The target is a bacterial adenylate kinase.

Target sequence: MLYLIGGSSRSGKTTTAKRMLAETKIPYFSLDYLMMGIANGVPEMDINPTDGDFKNGQRLWKIINPLMTAMVENKIDYIIEGVQLIPSHVSQFEQYYLGNVKTCFIGIAEINIENNIDKMKFHSSMTENDGLRNLDHFQIKSELERIKTDSIRIKEECQKYNLQYFESSLNFNETIETIIAYLT

Starting minibinder sequence: MDEAIKKLLEQMAHMIPQAQEILAGIIARALKNAKASKKVKEEYEKNKGKYSKKTVEKFEKVLNS

The predicted pose of the binder on its target:
């Protein structure tokens, strides 16, 4: 079974993947490190991390698709997580490999930004390679606005393509448990 | 930069040979171009034994170009 965990930044994708690894021993691959490795090490591919998750997901699909194909066709239990998973691409892939792929998207479309700035700042200080580290209050607010906008788009596209969406902004830990039960 | 490449090298160690081989050319170029620190080169050597022979050949071809 190939497990795909898409969604916005800071929504719980990596938390879910790490929990699944601990409980099931199924390994996971983070697309964030792939994107950052290409952006910094393979400049001819013209990947810019600041260009937005949907644009970067579209650009990376030519690499992500063959990687996912190799895993599903060899019938390996594997987890792929990242903001770079695009609902339209994933829907098409899931339909082609029906019964061998399990997918969800996680977002914070309902987040109250002002009430969550300090909470998001705390989470960023504990997360490796976090883009919010050393940002001031205004910069974190701006980033949360971007992430909320991305989450709304992801939610709308999941509805369009009949993909499972989970809202993690309200009851984060309960939502992660629900996602794990849904995927496993 | 170096942290992202280190994490990729670690994650590749848990992939099937076919997935490693898809990524090998890209990650090898990233490793060469990044003016890889001693720590990144050590991470490659640490995980090299977990890669397929074909994956290692692709890495060495690029690194030794």

All structures and binding changes described here are computed, and none has been confirmed by measurement.

The first variant, Arg29→Tyr, edits a residue in the binder's second helix that rests on target Val42. The edit is predicted to weaken binding, and the starting design remains the baseline. No reliable pose emerges; a rigid ring may fit beside this target loop less well than a flexible chain.

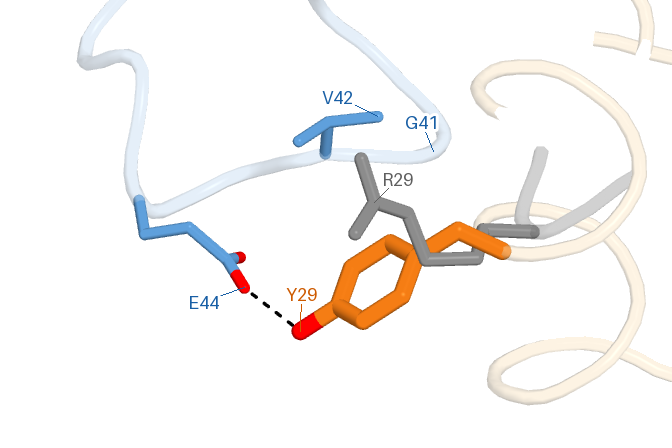
Arg29→Tyr near target Gly41, Val42 and Glu44, with the old side chain in gray, the new one in orange and target residues in blue. Only one of the repeated predictions is pictured each time, with dashes for its possible hydrogen bonds; the text follows the consensus of the predictions, so the two can differ.

Glu3→Gln edits a first-helix residue with no persistent target contact. Predicted affinity hardly moves, and the edit is dropped. Gln3 also makes no lasting contact, so the charge here probably matters little.

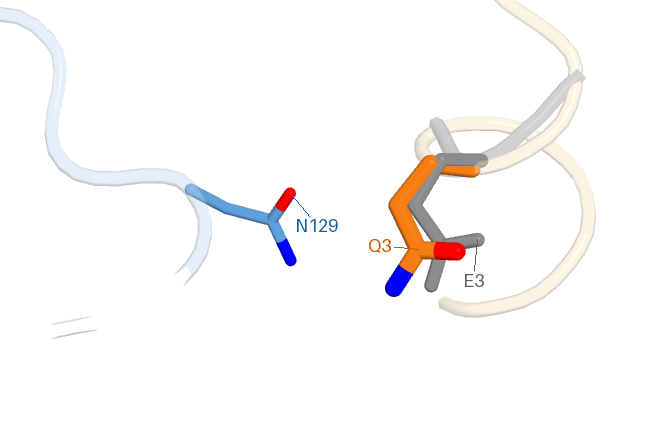
Glu3→Gln with target Asn129.

Ala4→Thr + Leu23→Val + Ile26→Gly spans both helices. Ala4 touches target Met36, Leu23 meets target Phe29 and Leu67, and Ile26 lies against target Ile38 and Ile63. The variant is predicted to be a poorer binder than the baseline. Its placement is uncertain. Shrinking the two second-helix residues plausibly removes hydrophobic packing, but no edit is isolated.

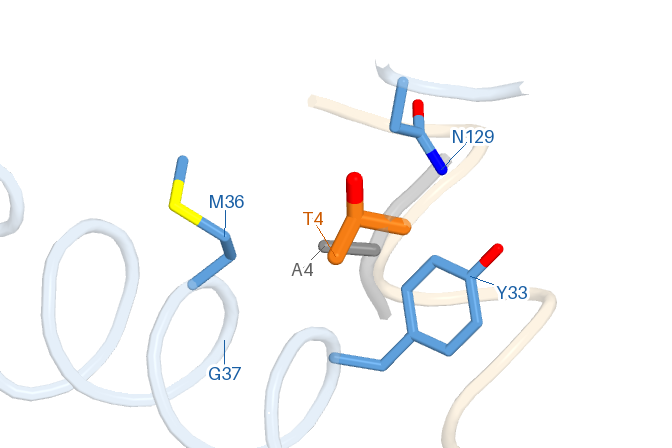
Ala4→Thr, laid onto the earlier pose, near target Tyr33, Met36 and Gly37.

Arg29→Lys returns to the residue resting on target Val42. The prediction is improved binding, and this variant becomes the baseline. Lys29 keeps the same contact, so the contacts do not explain the gain; a slimmer, still flexible chain may simply fit more easily.

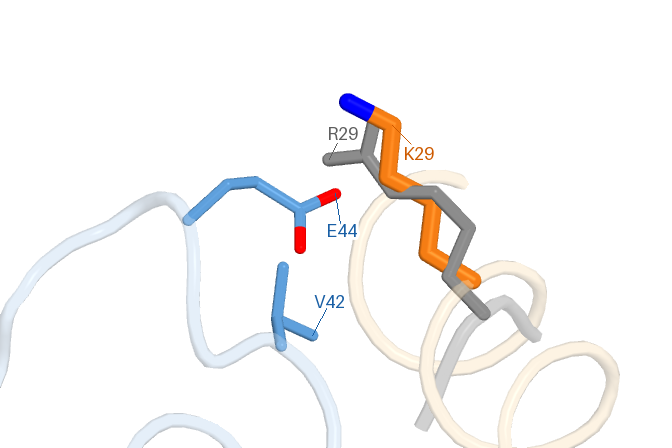
Arg29→Lys beside target Val42 and Glu44.

Gln11→Pro replaces a first-helix residue that lies against target Phe29 and hydrogen-bonds to the backbone of target Ser30. The model indicates severely impaired binding. No dependable pose is found. Proline cannot supply that side-chain hydrogen bond and probably also disrupts the helix.

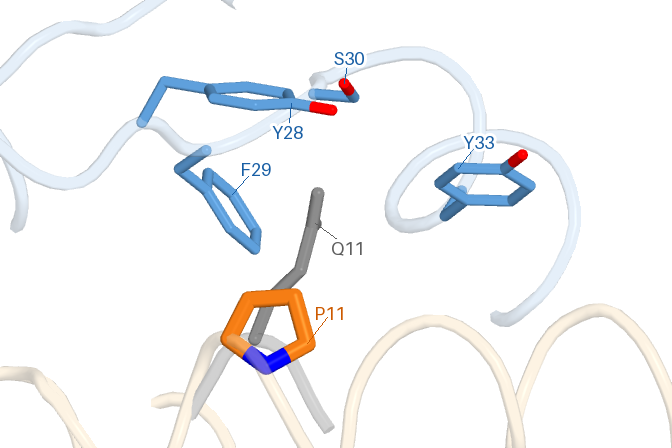
Gln11→Pro, laid onto the earlier pose, near target Tyr28, Phe29, Ser30 and Tyr33.

Ala19→Thr edits a second-helix residue that only grazes target Leu67, Ala70 and Met71. The edit is predicted to weaken binding sharply. The complex is unresolved, and the space may be too tight and nonpolar for a branched, hydroxyl-bearing side chain.

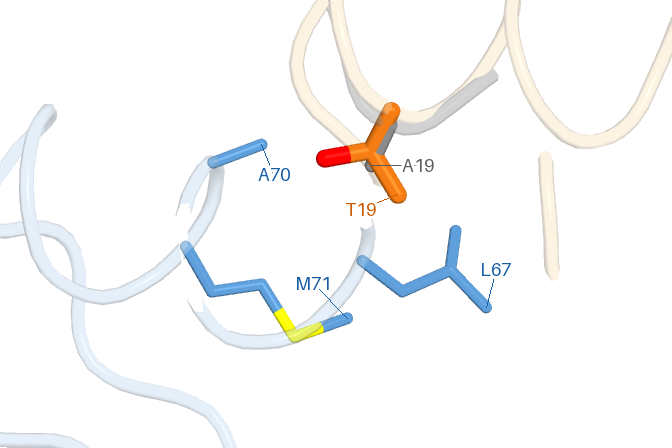
Ala19→Thr facing target Leu67, Ala70 and Met71.

Gln11→Ile again replaces the residue that engages target Phe29 and the Ser30 backbone. Predicted affinity falls steeply, with no reliable pose. Isoleucine is more compatible with a helix than proline, so the missing polar group is a likely common cause.

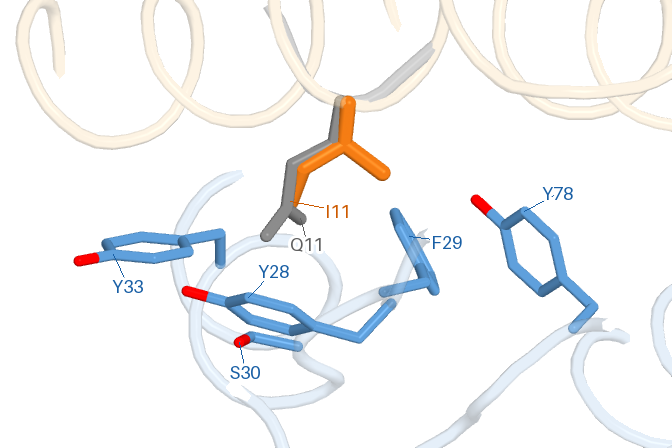
Gln11→Ile, laid onto the earlier pose, near target Phe29, Ser30 and Tyr78.

Ile16→Trp edits the loop between the binder's first two helices, where Ile16 touches target Asn74 and Ile76. The variant is predicted to be a much poorer binder. It has no well-defined placement, perhaps because the indole ring is too large for the site.

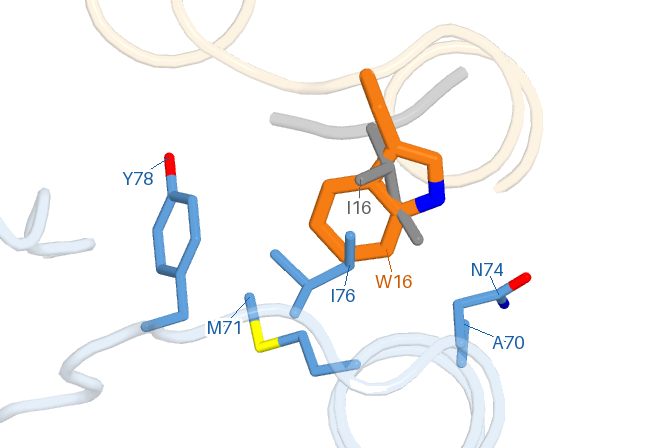
Ile16→Trp near target Met71, Asn74 and Ile76.

Ala30→Val enlarges a second-helix residue lying against target Gly41. Predicted binding is about level with the baseline, and the edit is not kept. Val30 touches target Gly37 instead. Binder Gln11 gains a hydrogen bond to target Ser30 and binder Asn33 settles against Gly41, while binder Ala4 loses target Met36. These shifts may cancel out.

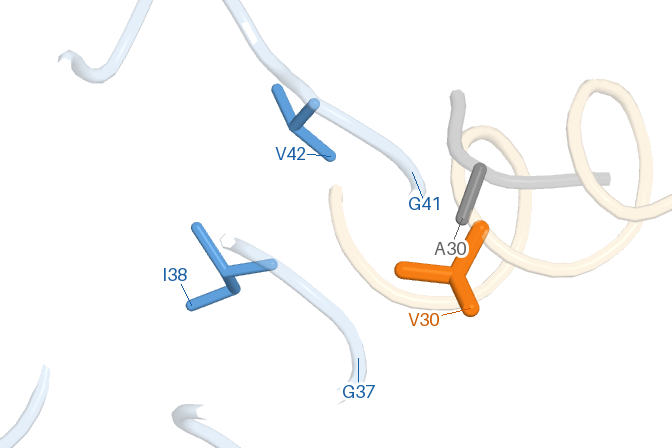
Ala30→Val beside target Gly37, Ile38, Gly41 and Val42.

Met15→Phe replaces a loop residue nestled against target Phe29, Met71 and Tyr78. The model indicates greatly impaired binding and gives no trustworthy pose. Both side chains are hydrophobic, so shape is the likelier cause: methionine can bend to fit where a rigid ring cannot.

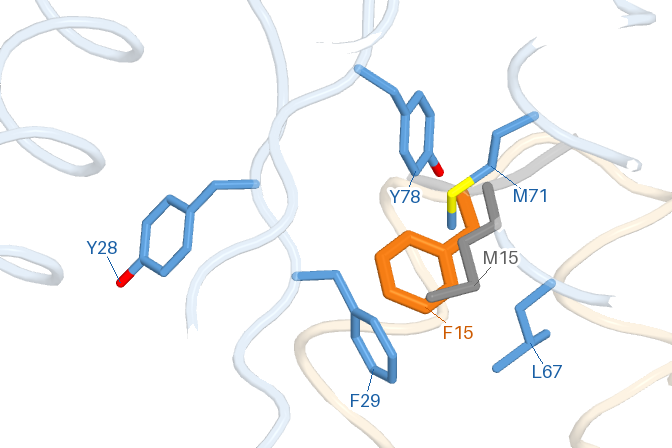
Met15→Phe among target Phe29, Met71 and Tyr78.

Lys7→Arg + Gln11→Met + Ala19→Val edits Lys7, which leans on target Tyr33, along with the partner of the target Ser30 backbone and the alanine near target Met71. The combination is predicted to weaken binding greatly. The pose is uncertain. Losing the amide at 11 and crowding position 19 would both fit the earlier single edits, though their effects cannot be separated.

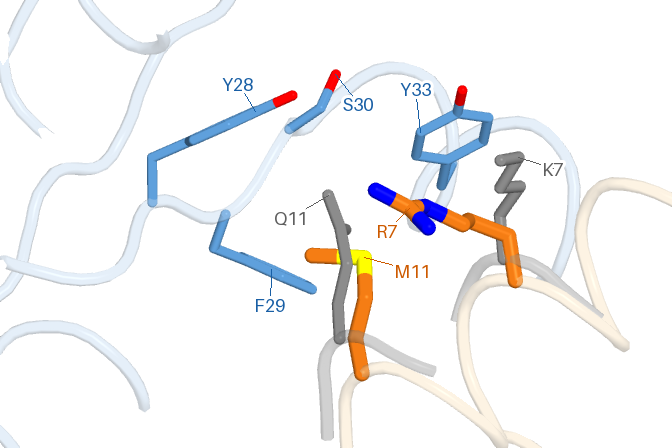
Gln11→Met and Lys7→Arg near target Phe29, Ser30 and Tyr33.

Ile16→Pro revisits the loop residue touching target Asn74 and Ile76. Predicted affinity rises sharply, and the variant becomes the baseline. Pro16 keeps both contacts and adds target Met71. Elsewhere, binder Gln11 gains a backbone hydrogen bond with target Tyr78, and binder Gln18 hydrogen-bonds to Asn74. The compact ring probably stiffens the loop in a shape that seats the neighboring helices well.

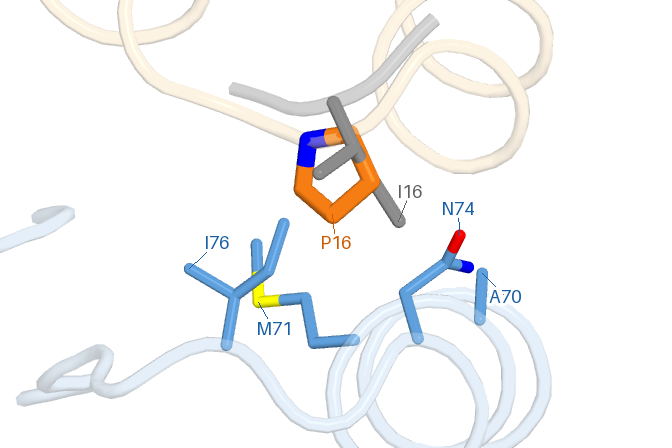
Ile16→Pro beside target Ala70, Met71, Asn74 and Ile76.

In Leu8→Ile + Lys29→Gln + Ala34→Lys, first-helix Leu8 lies against target Phe29, Tyr33 and Leu34, Lys29 rests on target Val42, and loop residue Ala34 has no lasting contact. The variant is predicted to be a better binder, and all three edits enter the baseline. Ile8 keeps the same partners, Gln29 trades Val42 for a hydrogen bond to target Glu44, and Lys34 remains free of steady contact. The new bond may help, but no edit can be credited alone.

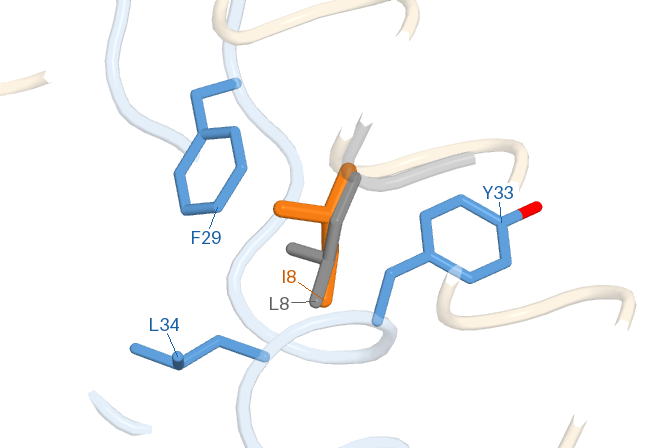
Leu8→Ile against target Phe29, Tyr33 and Leu34.

Met1→Leu + Gln11→Arg + Leu23→Ile edits three contact residues. Met1 touches target Asn40 and Gly41, Gln11 engages target Phe29, Ser30 and Tyr78, and Leu23 meets target Phe29 and Leu67. The prediction is weaker binding than the baseline. Leu1 adds target Gly37, and Ile23 keeps its partners. Arg11 retains Phe29 and the backbone bond with Tyr78, and both touches and hydrogen-bonds to target Tyr28, but loses the Ser30 bond. That loss is a plausible, though not isolated, cause.

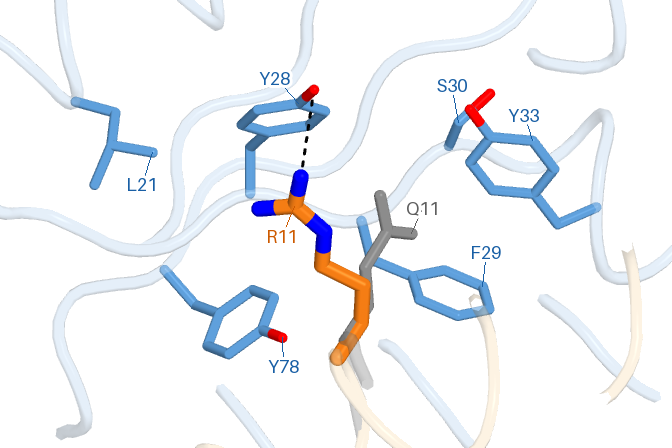
Gln11→Arg near target Tyr28, Phe29, Ser30 and Tyr78.

Lys7→Phe + Gln11→Trp + Met15→Arg replaces the residues contacting target Tyr33, the Ser30 backbone and the Phe29, Met71 and Tyr78 cluster, respectively. The model indicates severely impaired binding, without a settled pose. Removing the amide at 11 and placing a charge in a hydrophobic site could each contribute.

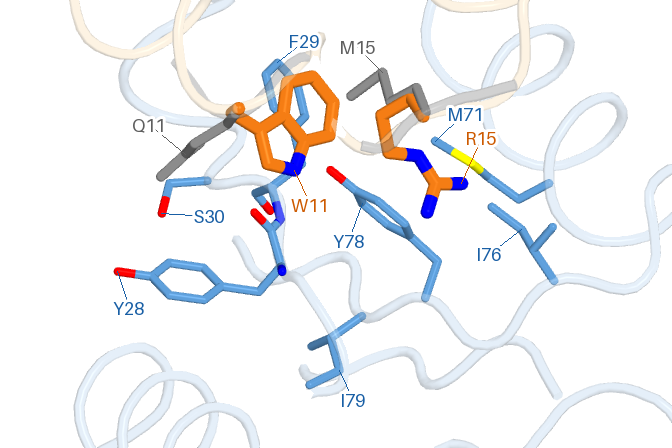
Gln11→Trp and Met15→Arg, laid onto the earlier pose, near target Phe29, Ser30, Met71 and Tyr78.

Leu23→His edits the second-helix residue set against target Phe29 and Leu67. The edit is predicted to weaken binding drastically. No reliable complex forms in the model, probably because a polar ring is costly to bury against these nonpolar side chains.

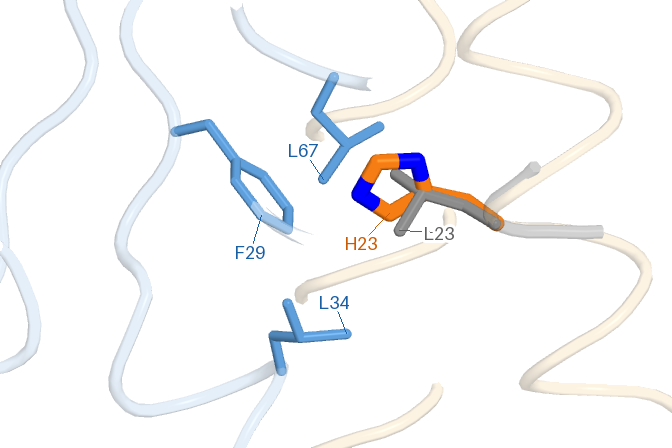
Leu23→His, laid onto the earlier pose, near target Phe29, Leu34 and Leu67.

In Ala4→Tyr + Pro16→Leu + Gln18→Val, Ala4 touches target Tyr33 and Met36, Pro16 meets target Met71, Asn74 and Ile76, and Gln18 hydrogen-bonds to Asn74. Predicted affinity drops steeply, and the pose is undetermined. The variant gives up the loop proline and the Gln18 amide while adding bulk at 4, and any of these could be responsible.

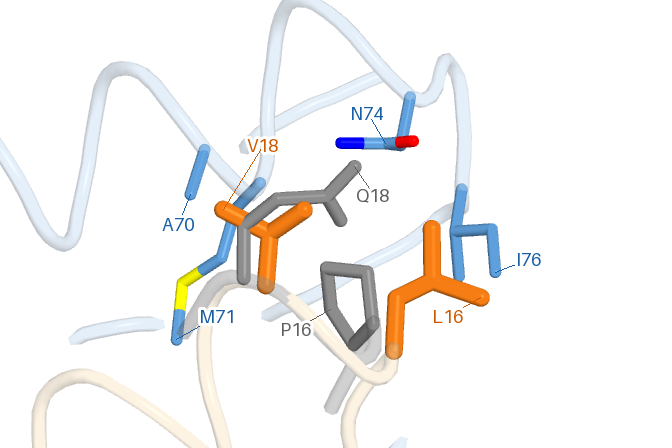
Pro16→Leu and Gln18→Val near target Ala70, Met71, Asn74 and Ile76.

The best design overall carries Leu8→Ile + Ile16→Pro + Arg29→Gln + Ala34→Lys. It is predicted to bind far better than the starting design, with a confidently modelled interface.

Final sequence: MDEAIKKILEQMAHMPPQAQEILAGIIAQALKNKKASKKVKEEYEKNKGKYSKKTVEKFEKVLNS

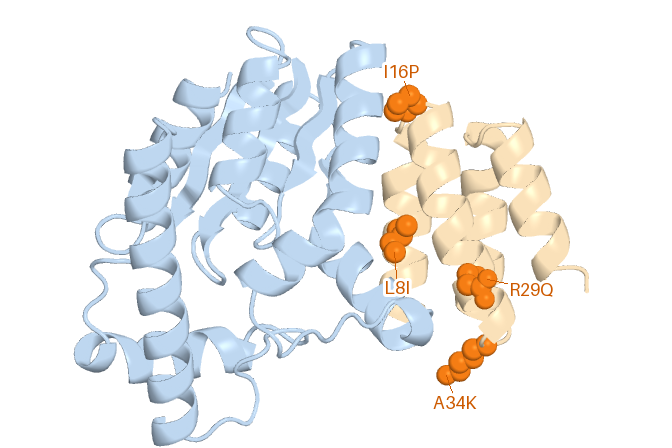
The final complex, with the target in pale blue, the binder in pale orange and side chains that differ from the start as orange spheres.

Against this target, the predictions favor closely fitting aliphatic side chains on a hydrophobic surface. Binder Ile8, Met15 and Leu23 surround target Phe29, while binder Ile22 lies on target Pro66 and Leu67, and binder Ile26 on target Ile38 and Ile63. The connecting loop does best with flexible methionine at 15 and compact proline at 16, followed by a small alanine at 19, all facing target Met71.

Polar amides complete the modelled interface. Binder Gln11 bonds to the target Ser30 backbone, and every variant replacing it fares worse. Binder Gln18 bonds to target Asn74, and binder Gln29 and Asn33 reach target Glu44, although these bonds are not tested in isolation. Binder positions 3 and 30 tolerate the modest edits tried. The predictions argue against aromatic bulk at 15, 16 or 29, a branched side chain at 19, a polar ring at 23, and giving up the glutamine at 11.